# Minibinder design against a Verrucomicrobiota polyprenyl synthetase

The target is a polyprenyl synthetase from Verrucomicrobiota, possibly a single domain of it.

Target sequence: MKTGELFSLSCELGGSLAGANTSETQALRRYGMALGTAYQIYDDCLDLFGTELESGKSLGTDIVGGKATLPILLLLEQSGPELFNKFEQMVTRWDSDKLNILQGWLSEFNILEQSKSCLSVFLDEACESLKAINDSDDRNVLELLPKFLAQQFDKLGVS

Starting binder: LSPSERRVKRLKKLYKKEIRKIATEFGKPGAPERLFVLIDENDDENALKMAFLRFVTAVRIFANN

Computed backbone of the complex, before any changes:
Amino acid sequence: MKTGELFSLSCELGGSLAGANTSETQALRRYGMALGTAYQIYDDCLDLFGTELESGKSLGTDIVGGKATLPILLLLEQSGPELFNKFEQMVTRWDSDKLNILQGWLSEFNILEQSKSCLSVFLDEACESLKAINDSDDRNVLELLPKFLAQQFDKLGVS
Amino acid sequence: LSPSERRVKRLKKLYKKEIRKIATEFGKPGAPERLFVLIDENDDENALKMAFLRFVTAVRIFANN
Repeated sequence: MKTGELFSLSCELGGSLAGANTSETQALRRYGMALGTAYQIYDDCLDLFGTELESGKSLGTDIVGGKATLPILLLLEQSGPELFNKFEQMVTRWDSDKLNILQGWLSEFNILEQSKSCLSVFLDEACESLKAINDSDDRNVLELLPKFLAQQFDKLGVS
Repeated sequence: LSPSERRVKRLKKLYKKEIRKIATEFGKPGAPERLFVLIDENDDENALKMAFLRFVTAVRIFANN
């Protein structure tokens, strides 16, 4: 399910109900989509880099389902045909032992750092979008959400 | 239903009720219907909470407090 559309419409509707003009509703739509895209990147990375092994169950869902999440796409784009073949074989017969192998590849190619760079682009977009809305305490609340998400992302890692 | 599924179901019901209440207060009780579809389609508890926070905050930015 696309979280970006949920976030975008939630922001836009809240503003439009309360009298936001066209420029302001467009800014809220842009903010919500950018933050929702960043949230999706975070959620995909949580499935692979989570510290509590909750990833094992969530990872099994994405990998077995054949979903091409950002960290997996980054890995496969940077790997050669040998790694690609090993990845396909691992996905075909997935078990919990394979997670450590996958995480080793993700670490070797610095995928978490590259994913953070992608996420940061969308977080900056979200903050930029709010410039069309007058400064207020409630606007500052919207500005905190990208910072909070960045902080949550920074807790991810493989040790 | 599992405990987490029951919690998500209650959250959806609560958020839709509050969103409709706010929309009705602004004279637009039918405006949230598309948002309700998106809420019903999402089972991520944290995403639902974040979406509701954004809706309320956006309302407060433009409403007279």

All structures and binding outcomes here are computed rather than measured, and may be mistaken.

## 1. L14K and K28R

In the binder, L14 in helix 1 has no steady target contact, while K28 in the following loop rests against target L17. The binder with L14K and K28R is predicted to be a stronger hit than the starting design and becomes the current lead.

K14 also makes no steady contact. R28 keeps L17 and adds a hydrogen bond to target S16. Arginine's long, donor-rich side chain may help at this edge, but the round cannot separate the swaps.

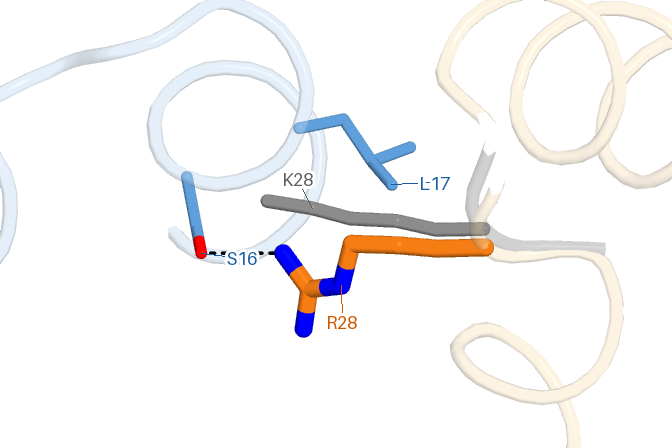
K28R beside target S16 and L17, with the old side chain in gray, the new one in orange and target residues in blue. Each close-up shows one of several predicted models, with close polar atoms joined by dashes; some don't hold up in repeat predictions, and the text doesn't count them.

## 2. A51L and R60N

Both swaps fall in binder helix 3, where A51 sits against target L6 and F7, and R60 against target D138. Against the current lead, A51L with R60N is predicted to make a far poorer binder, and both are dropped.

The variant has no reliable modelled placement, so its contacts cannot explain the loss. Branched leucine might crowd a tight space, or asparagine might forfeit a useful positive charge near D138.

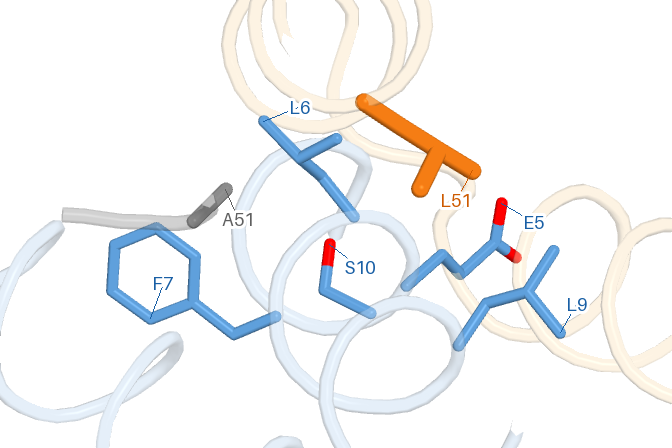
A51L, overlaid on the earlier design's pose, with target E5, L6, F7, L9 and S10.

## 3. L38A

L38A shortens a residue in binder helix 2 that lies across target E5, L6 and L9. The predicted outcome, relative to the current lead, is a wash, and L38 stays.

A38 reaches only L6. Elsewhere, binder R28 loses its bond to target S16, while binder Y15 gains a hydrogen bond to target S10 and binder R34 a salt bridge to target E5. Either these shifts compensate or the leucine contributes little.

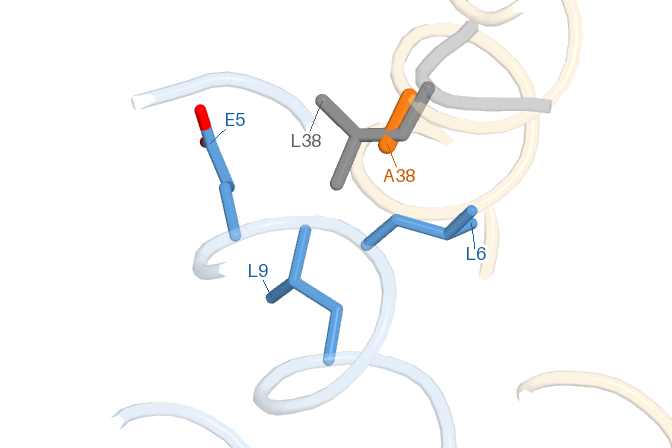
L38A with target E5, L6 and L9.

## 4. R54L

R54, in binder helix 3, extends among target F7, C11, Y31, L35 and L145. Bearing R54L, the binder is predicted to bind more strongly, and it becomes the current lead.

L54 keeps target F7, C11 and L35 but no longer reaches Y31 or L145. These surroundings are largely nonpolar and arginine had no salt bridge there, so leucine probably fills the site without the cost of burying a charge. The Y15–S10 and R34–E5 pairings seen in round 3 also appear, and binder I22 meets target L17.

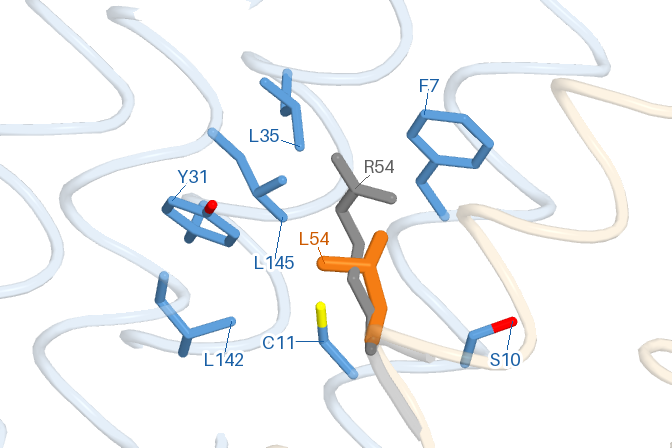
R54L with target F7, S10, C11, Y31, L35, L142 and L145.

## 5. F62N

Near the end of binder helix 3, F62 covers target G15, A18, A20, E24, L28 and I133. Prediction places F62N level with the current lead, and it is not adopted.

The smaller, polar N62 retains only G15, A18 and A20. The ring's wider reach appears dispensable, although the contacts do not show why.

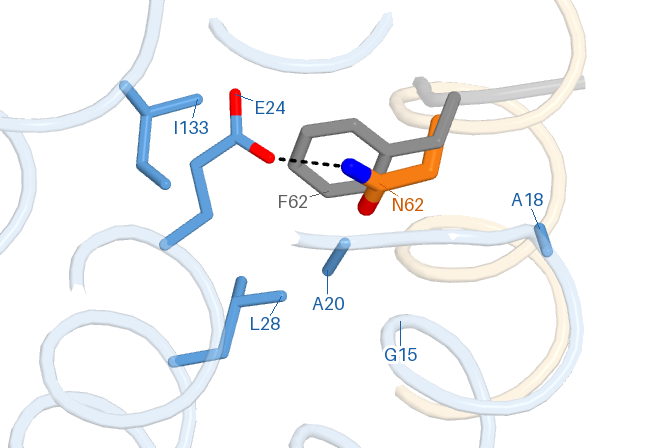
F62N with target G15, A18, A20, E24, L28 and I133.

## 6. Y15N and R28Y

Y15 in binder helix 1 hydrogen-bonds to target S10, and binder R28 now lies against target L17 and bonds to its backbone. For Y15N with R28Y, the predicted verdict is neutral, and neither is kept.

N15 has no steady contact, and Y28 touches L17 without the bond. Salt bridges to target E5 and K2 also disappear, while binder N42 gains a hydrogen bond to target T3. These polar contacts may be worth little because water competes for them.

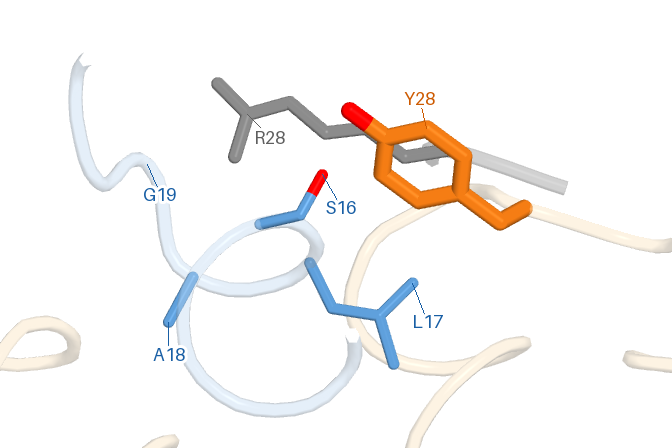
R28Y with target S16, L17, A18 and G19.

## 7. L38I

In the current lead, binder L38 touches target E5 and L6. The binder with L38I is predicted to be a comparable hit, so leucine remains.

I38 meets the same residues. Together with the alanine result, this suggests that the position is insensitive to the size and branching of an aliphatic side chain.

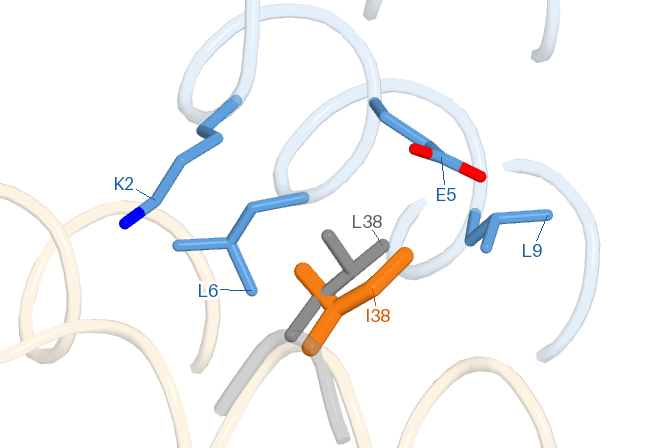
L38I with target K2, E5, L6 and L9.

## 8. A58M

A58, in binder helix 3, faces target C11, G14 and L28. Against the current lead, A58M is expected to leave binding essentially unchanged, and it is set aside.

M58 keeps those neighbors and extends to target Y31 and L142, while binder T57 loses target V141. Flexible methionine evidently finds room, but its added packing may be offset by that shift.

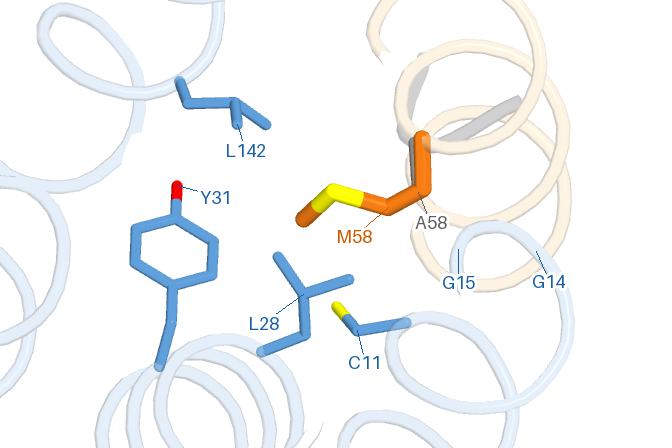
A58M with target C11, G14, G15, L28, Y31 and L142.

## 9. F26V and E41I

F26 in binder helix 1 rests on target L17 and A18, and E41 in helix 2 forms a salt bridge with target K2. The computed outcome for F26V with E41I is neither a gain nor a loss, and the current lead stands.

V26 keeps only L17, I41 has no steady contact, and binder R28 regains its bond to target S16. Neither the ring nor the salt bridge seems essential.

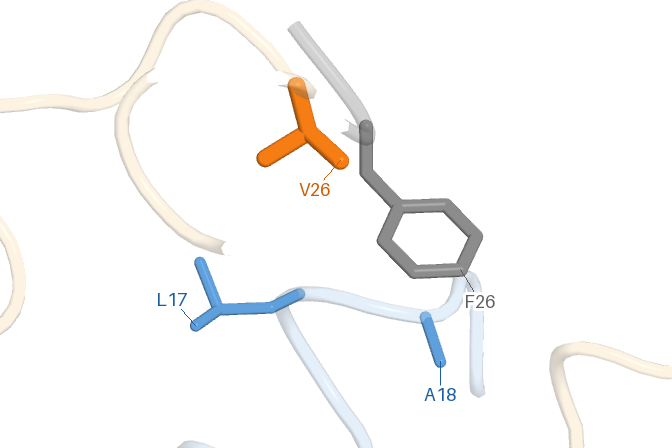
F26V with target L17 and A18.

## 10. N46D and R60K

Binder N46, early in helix 3, only grazes target Y39, while binder R60 contacts target D138. Bearing N46D and R60K, the binder is predicted to bind with much the same strength, and neither swap is retained.

D46 remains marginal to the interface. K60 still meets D138, and its preserved positive charge plausibly suits that acidic neighbor.

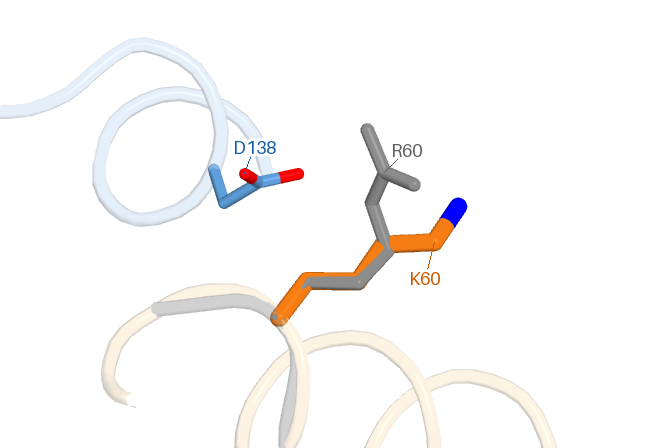
R60K with target D138.

## 11. F62Y

F62Y adds a hydroxyl to the binder ring that spans target G15, A18, A20, E24, L28 and I133. Modelling puts the variant on a par with the current lead, which keeps F62.

Y62 loses L28 and I133, perhaps because the hydroxyl prefers water to these nonpolar side chains. As with asparagine, giving them up has no evident cost.

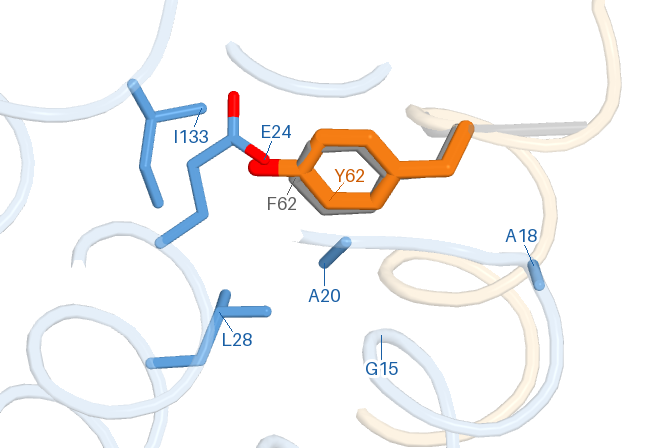
F62Y with target G15, A18, A20, E24, L28 and I133.

## 12. F26A and A47D

Binder F26 touches target L17 and A18. A47, in binder helix 3, sits against target F7 and Y39, with a backbone hydrogen bond to Y39. For F26A with A47D, the predicted verdict is neutral, and both are discarded.

A26 keeps L17. D47 trades alanine's contacts for a hydrogen bond to target T3 and lies near the like charge of target D43, while binder D44 loses Y39. The new bond may offset some of this, but the contacts do not fully explain the tolerance.

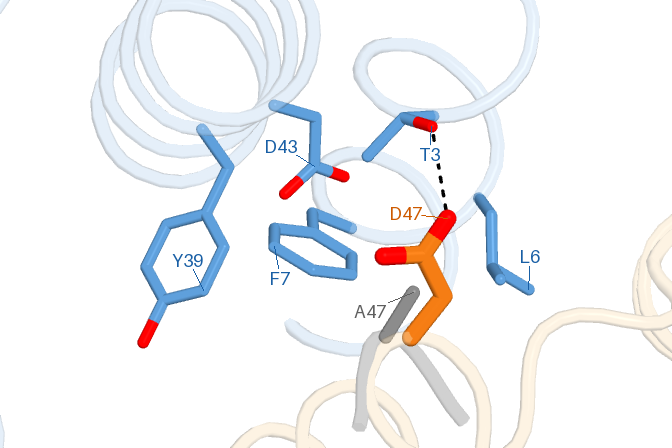
A47D with target T3, L6, F7, Y39 and D43.

## 13. A47V

A47V enlarges the binder alanine that lies against target F7 and Y39. The binder with this swap is a predicted match for the current lead and does not replace it.

V47 keeps both nonpolar contacts, but the backbone bond to Y39 goes, as does binder D44's hold on that residue. Binder I19 and A31 newly touch target L13, suggesting a small resettling that redistributes contacts.

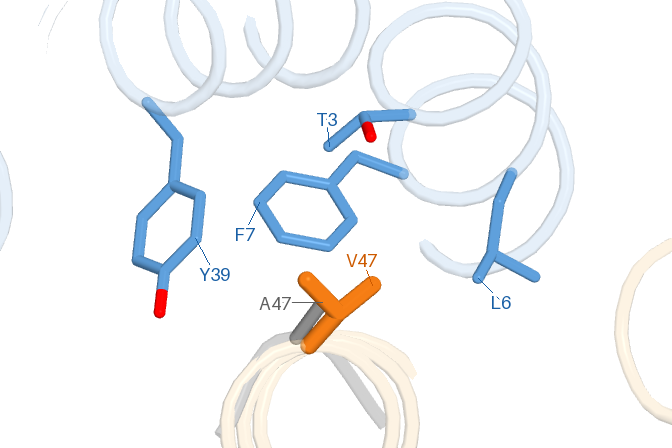
A47V with target T3, L6, F7 and Y39.

## 14. R28G

R28G removes the binder loop side chain that covers target L17 and bonds to its backbone. Against the current lead, it is predicted to yield an equivalent binder, and R28 stays.

G28 hardly reaches L17. Arginine therefore seems unnecessary in the current lead, which cautions against crediting the round 1 gain to its hydrogen bond.

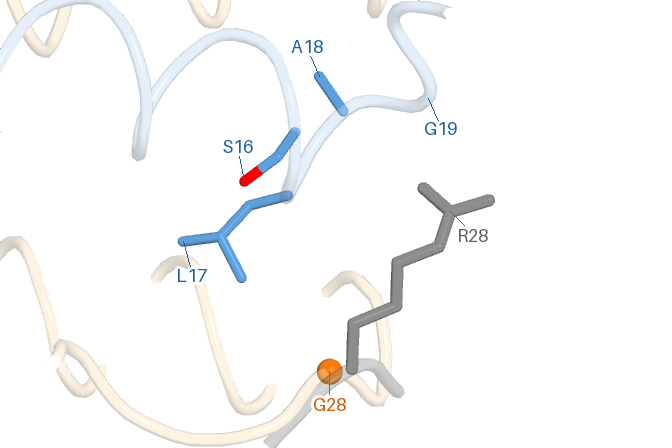
R28G with target S16, L17, A18 and G19.

## 15. A51M and R60K

Binder A51 adjoins target L6 and F7, and binder R60 adjoins target D138. The predicted outcome for A51M with R60K, compared with the current lead, is a wash, and neither goes forward.

M51 keeps L6 and F7 and adds target S10, while K60 stays on D138. Size alone at position 51 is thus unlikely to explain round 2. Leucine's branching, asparagine at position 60, or their combination remain possible causes.

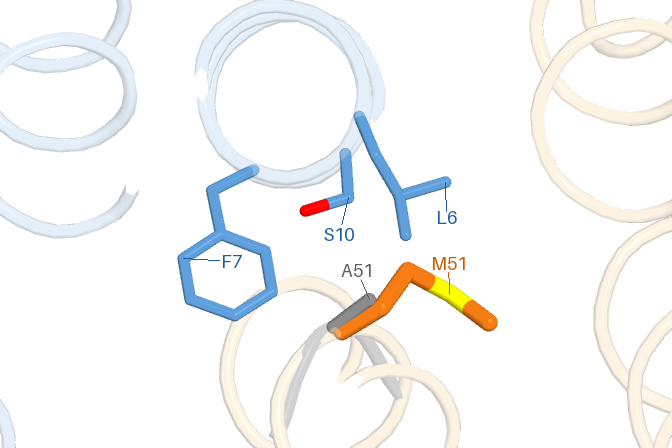
A51M with target L6, F7 and S10.

## 16. V56T and T57V

In binder helix 3, V56 has no steady target contact, and T57 meets target D138, V141 and L142. Bearing V56T and T57V, the binder is expected to bind about as strongly as the current lead, which is retained.

T56 remains out of contact, and V57 keeps threonine's neighbors. The side chains are similar in shape, so shape probably matters more here than the hydroxyl.

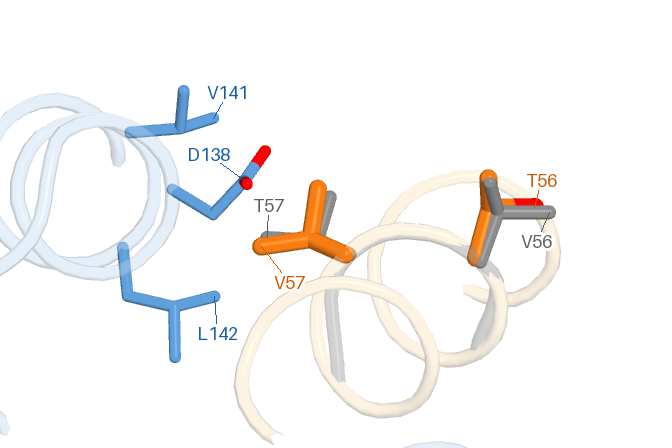
T57V and V56T with target D138, V141 and L142.

## 17. L35F

Binder L35, in helix 2, touches target L9. Prediction ranks L35F alongside the current lead, and it is not taken up.

F35 spreads over target L6, L9, S10 and L13. However, binder Y15, I22 and R34 lose their respective contacts with target S10, L17 and E5. The ring may be exchanging one set of interactions for another.

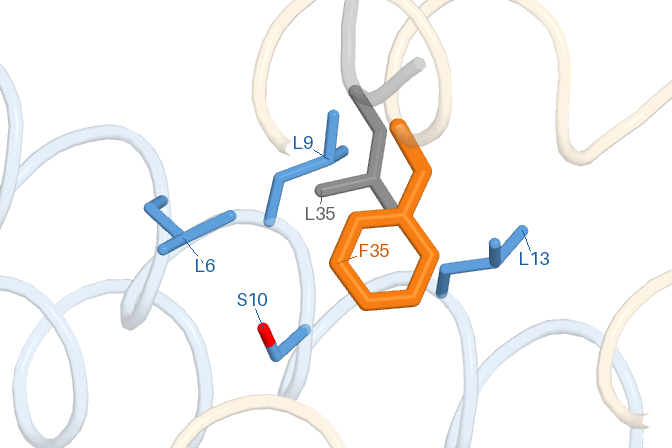
L35F with target L6, L9, S10 and L13.

## 18. L54R and N64Q

Binder L54 sits among target F7, C11 and L35, while binder N64, at the end of helix 3, only brushes target D138. For L54R with N64Q, the predicted verdict is unfavorable, and both are rejected.

R54 again reaches target Y31 and L145 as well, and Q64 has no steady contact. A contribution from N64Q cannot be excluded, but round 4 isolates position 54 and points to charge in a nonpolar site as the likely cause.

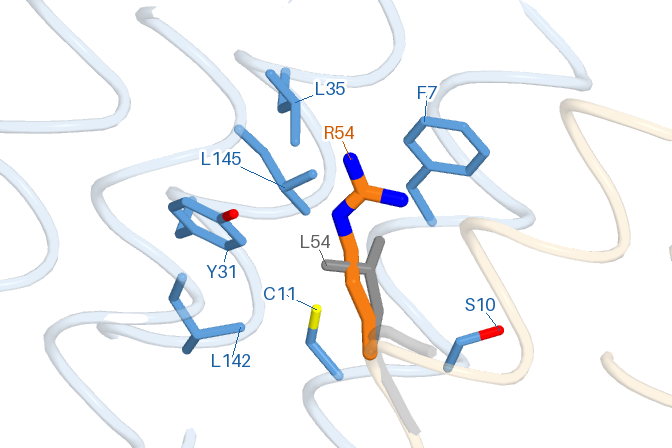
L54R with target F7, S10, C11, Y31, L35, L142 and L145.

## 19. F62I

F62I replaces the binder ring over target G15, A18, A20, E24, L28 and I133 with a branched aliphatic group. The resulting binder is predicted to be a comparable hit to the current lead, and F62 remains.

I62 loses I133, gains target G19 and keeps the rest. With asparagine and tyrosine also tolerated, this site appears to need no particular side-chain chemistry.

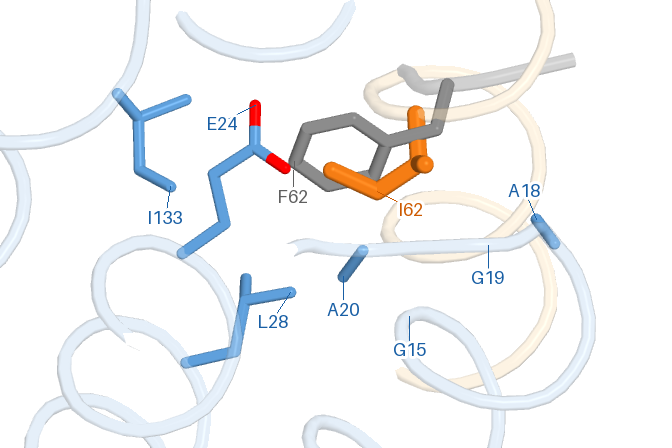
F62I with target G15, A18, G19, A20, E24, L28 and I133.

## The best design and what the target favors

The best design is the lead from round 4, carrying L14K, K28R and R54L. It is predicted to bind far better than the starting design, with a confidently modelled interface.

Final binder: LSPSERRVKRLKKKYKKEIRKIATEFGRPGAPERLFVLIDENDDENALKMAFLLFVTAVRIFANN

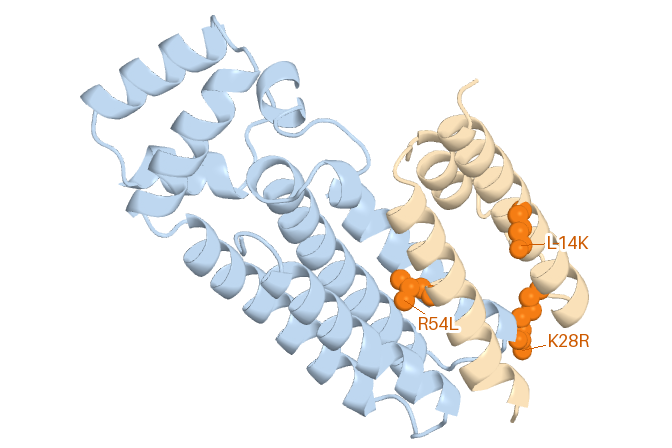
The final complex, with the target in pale blue, the binder in pale orange and side chains that differ from the start as orange spheres.

The predictions favor a largely nonpolar face on binder helix 3, laid along the target stretch from L6 to A18. The clearest preference is at binder position 54, where leucine outperforms arginine beside target F7, C11 and L35 despite touching less of the target. Binder A51 and A58 fit closely nearby, and each tolerates methionine without gain. Binder F55, V59 and I61 complete this face, covering target L13, G14, L17 and L142 between them, but were never varied.

Beside target D138, arginine and lysine both serve at binder position 60, as do threonine and valine at 57. Binder positions 26, 28, 35, 38, 47 and 62 are permissive, and individual hydrogen bonds and salt bridges come and go with little predicted effect. L14K and K28R are supported only as a pair.

The predictions argue against placing arginine in the nonpolar site at position 54 and against combining A51L with R60N. Matching the chemistry of the hydrophobic patch around target F7 and C11 appears to matter more than adding contacts.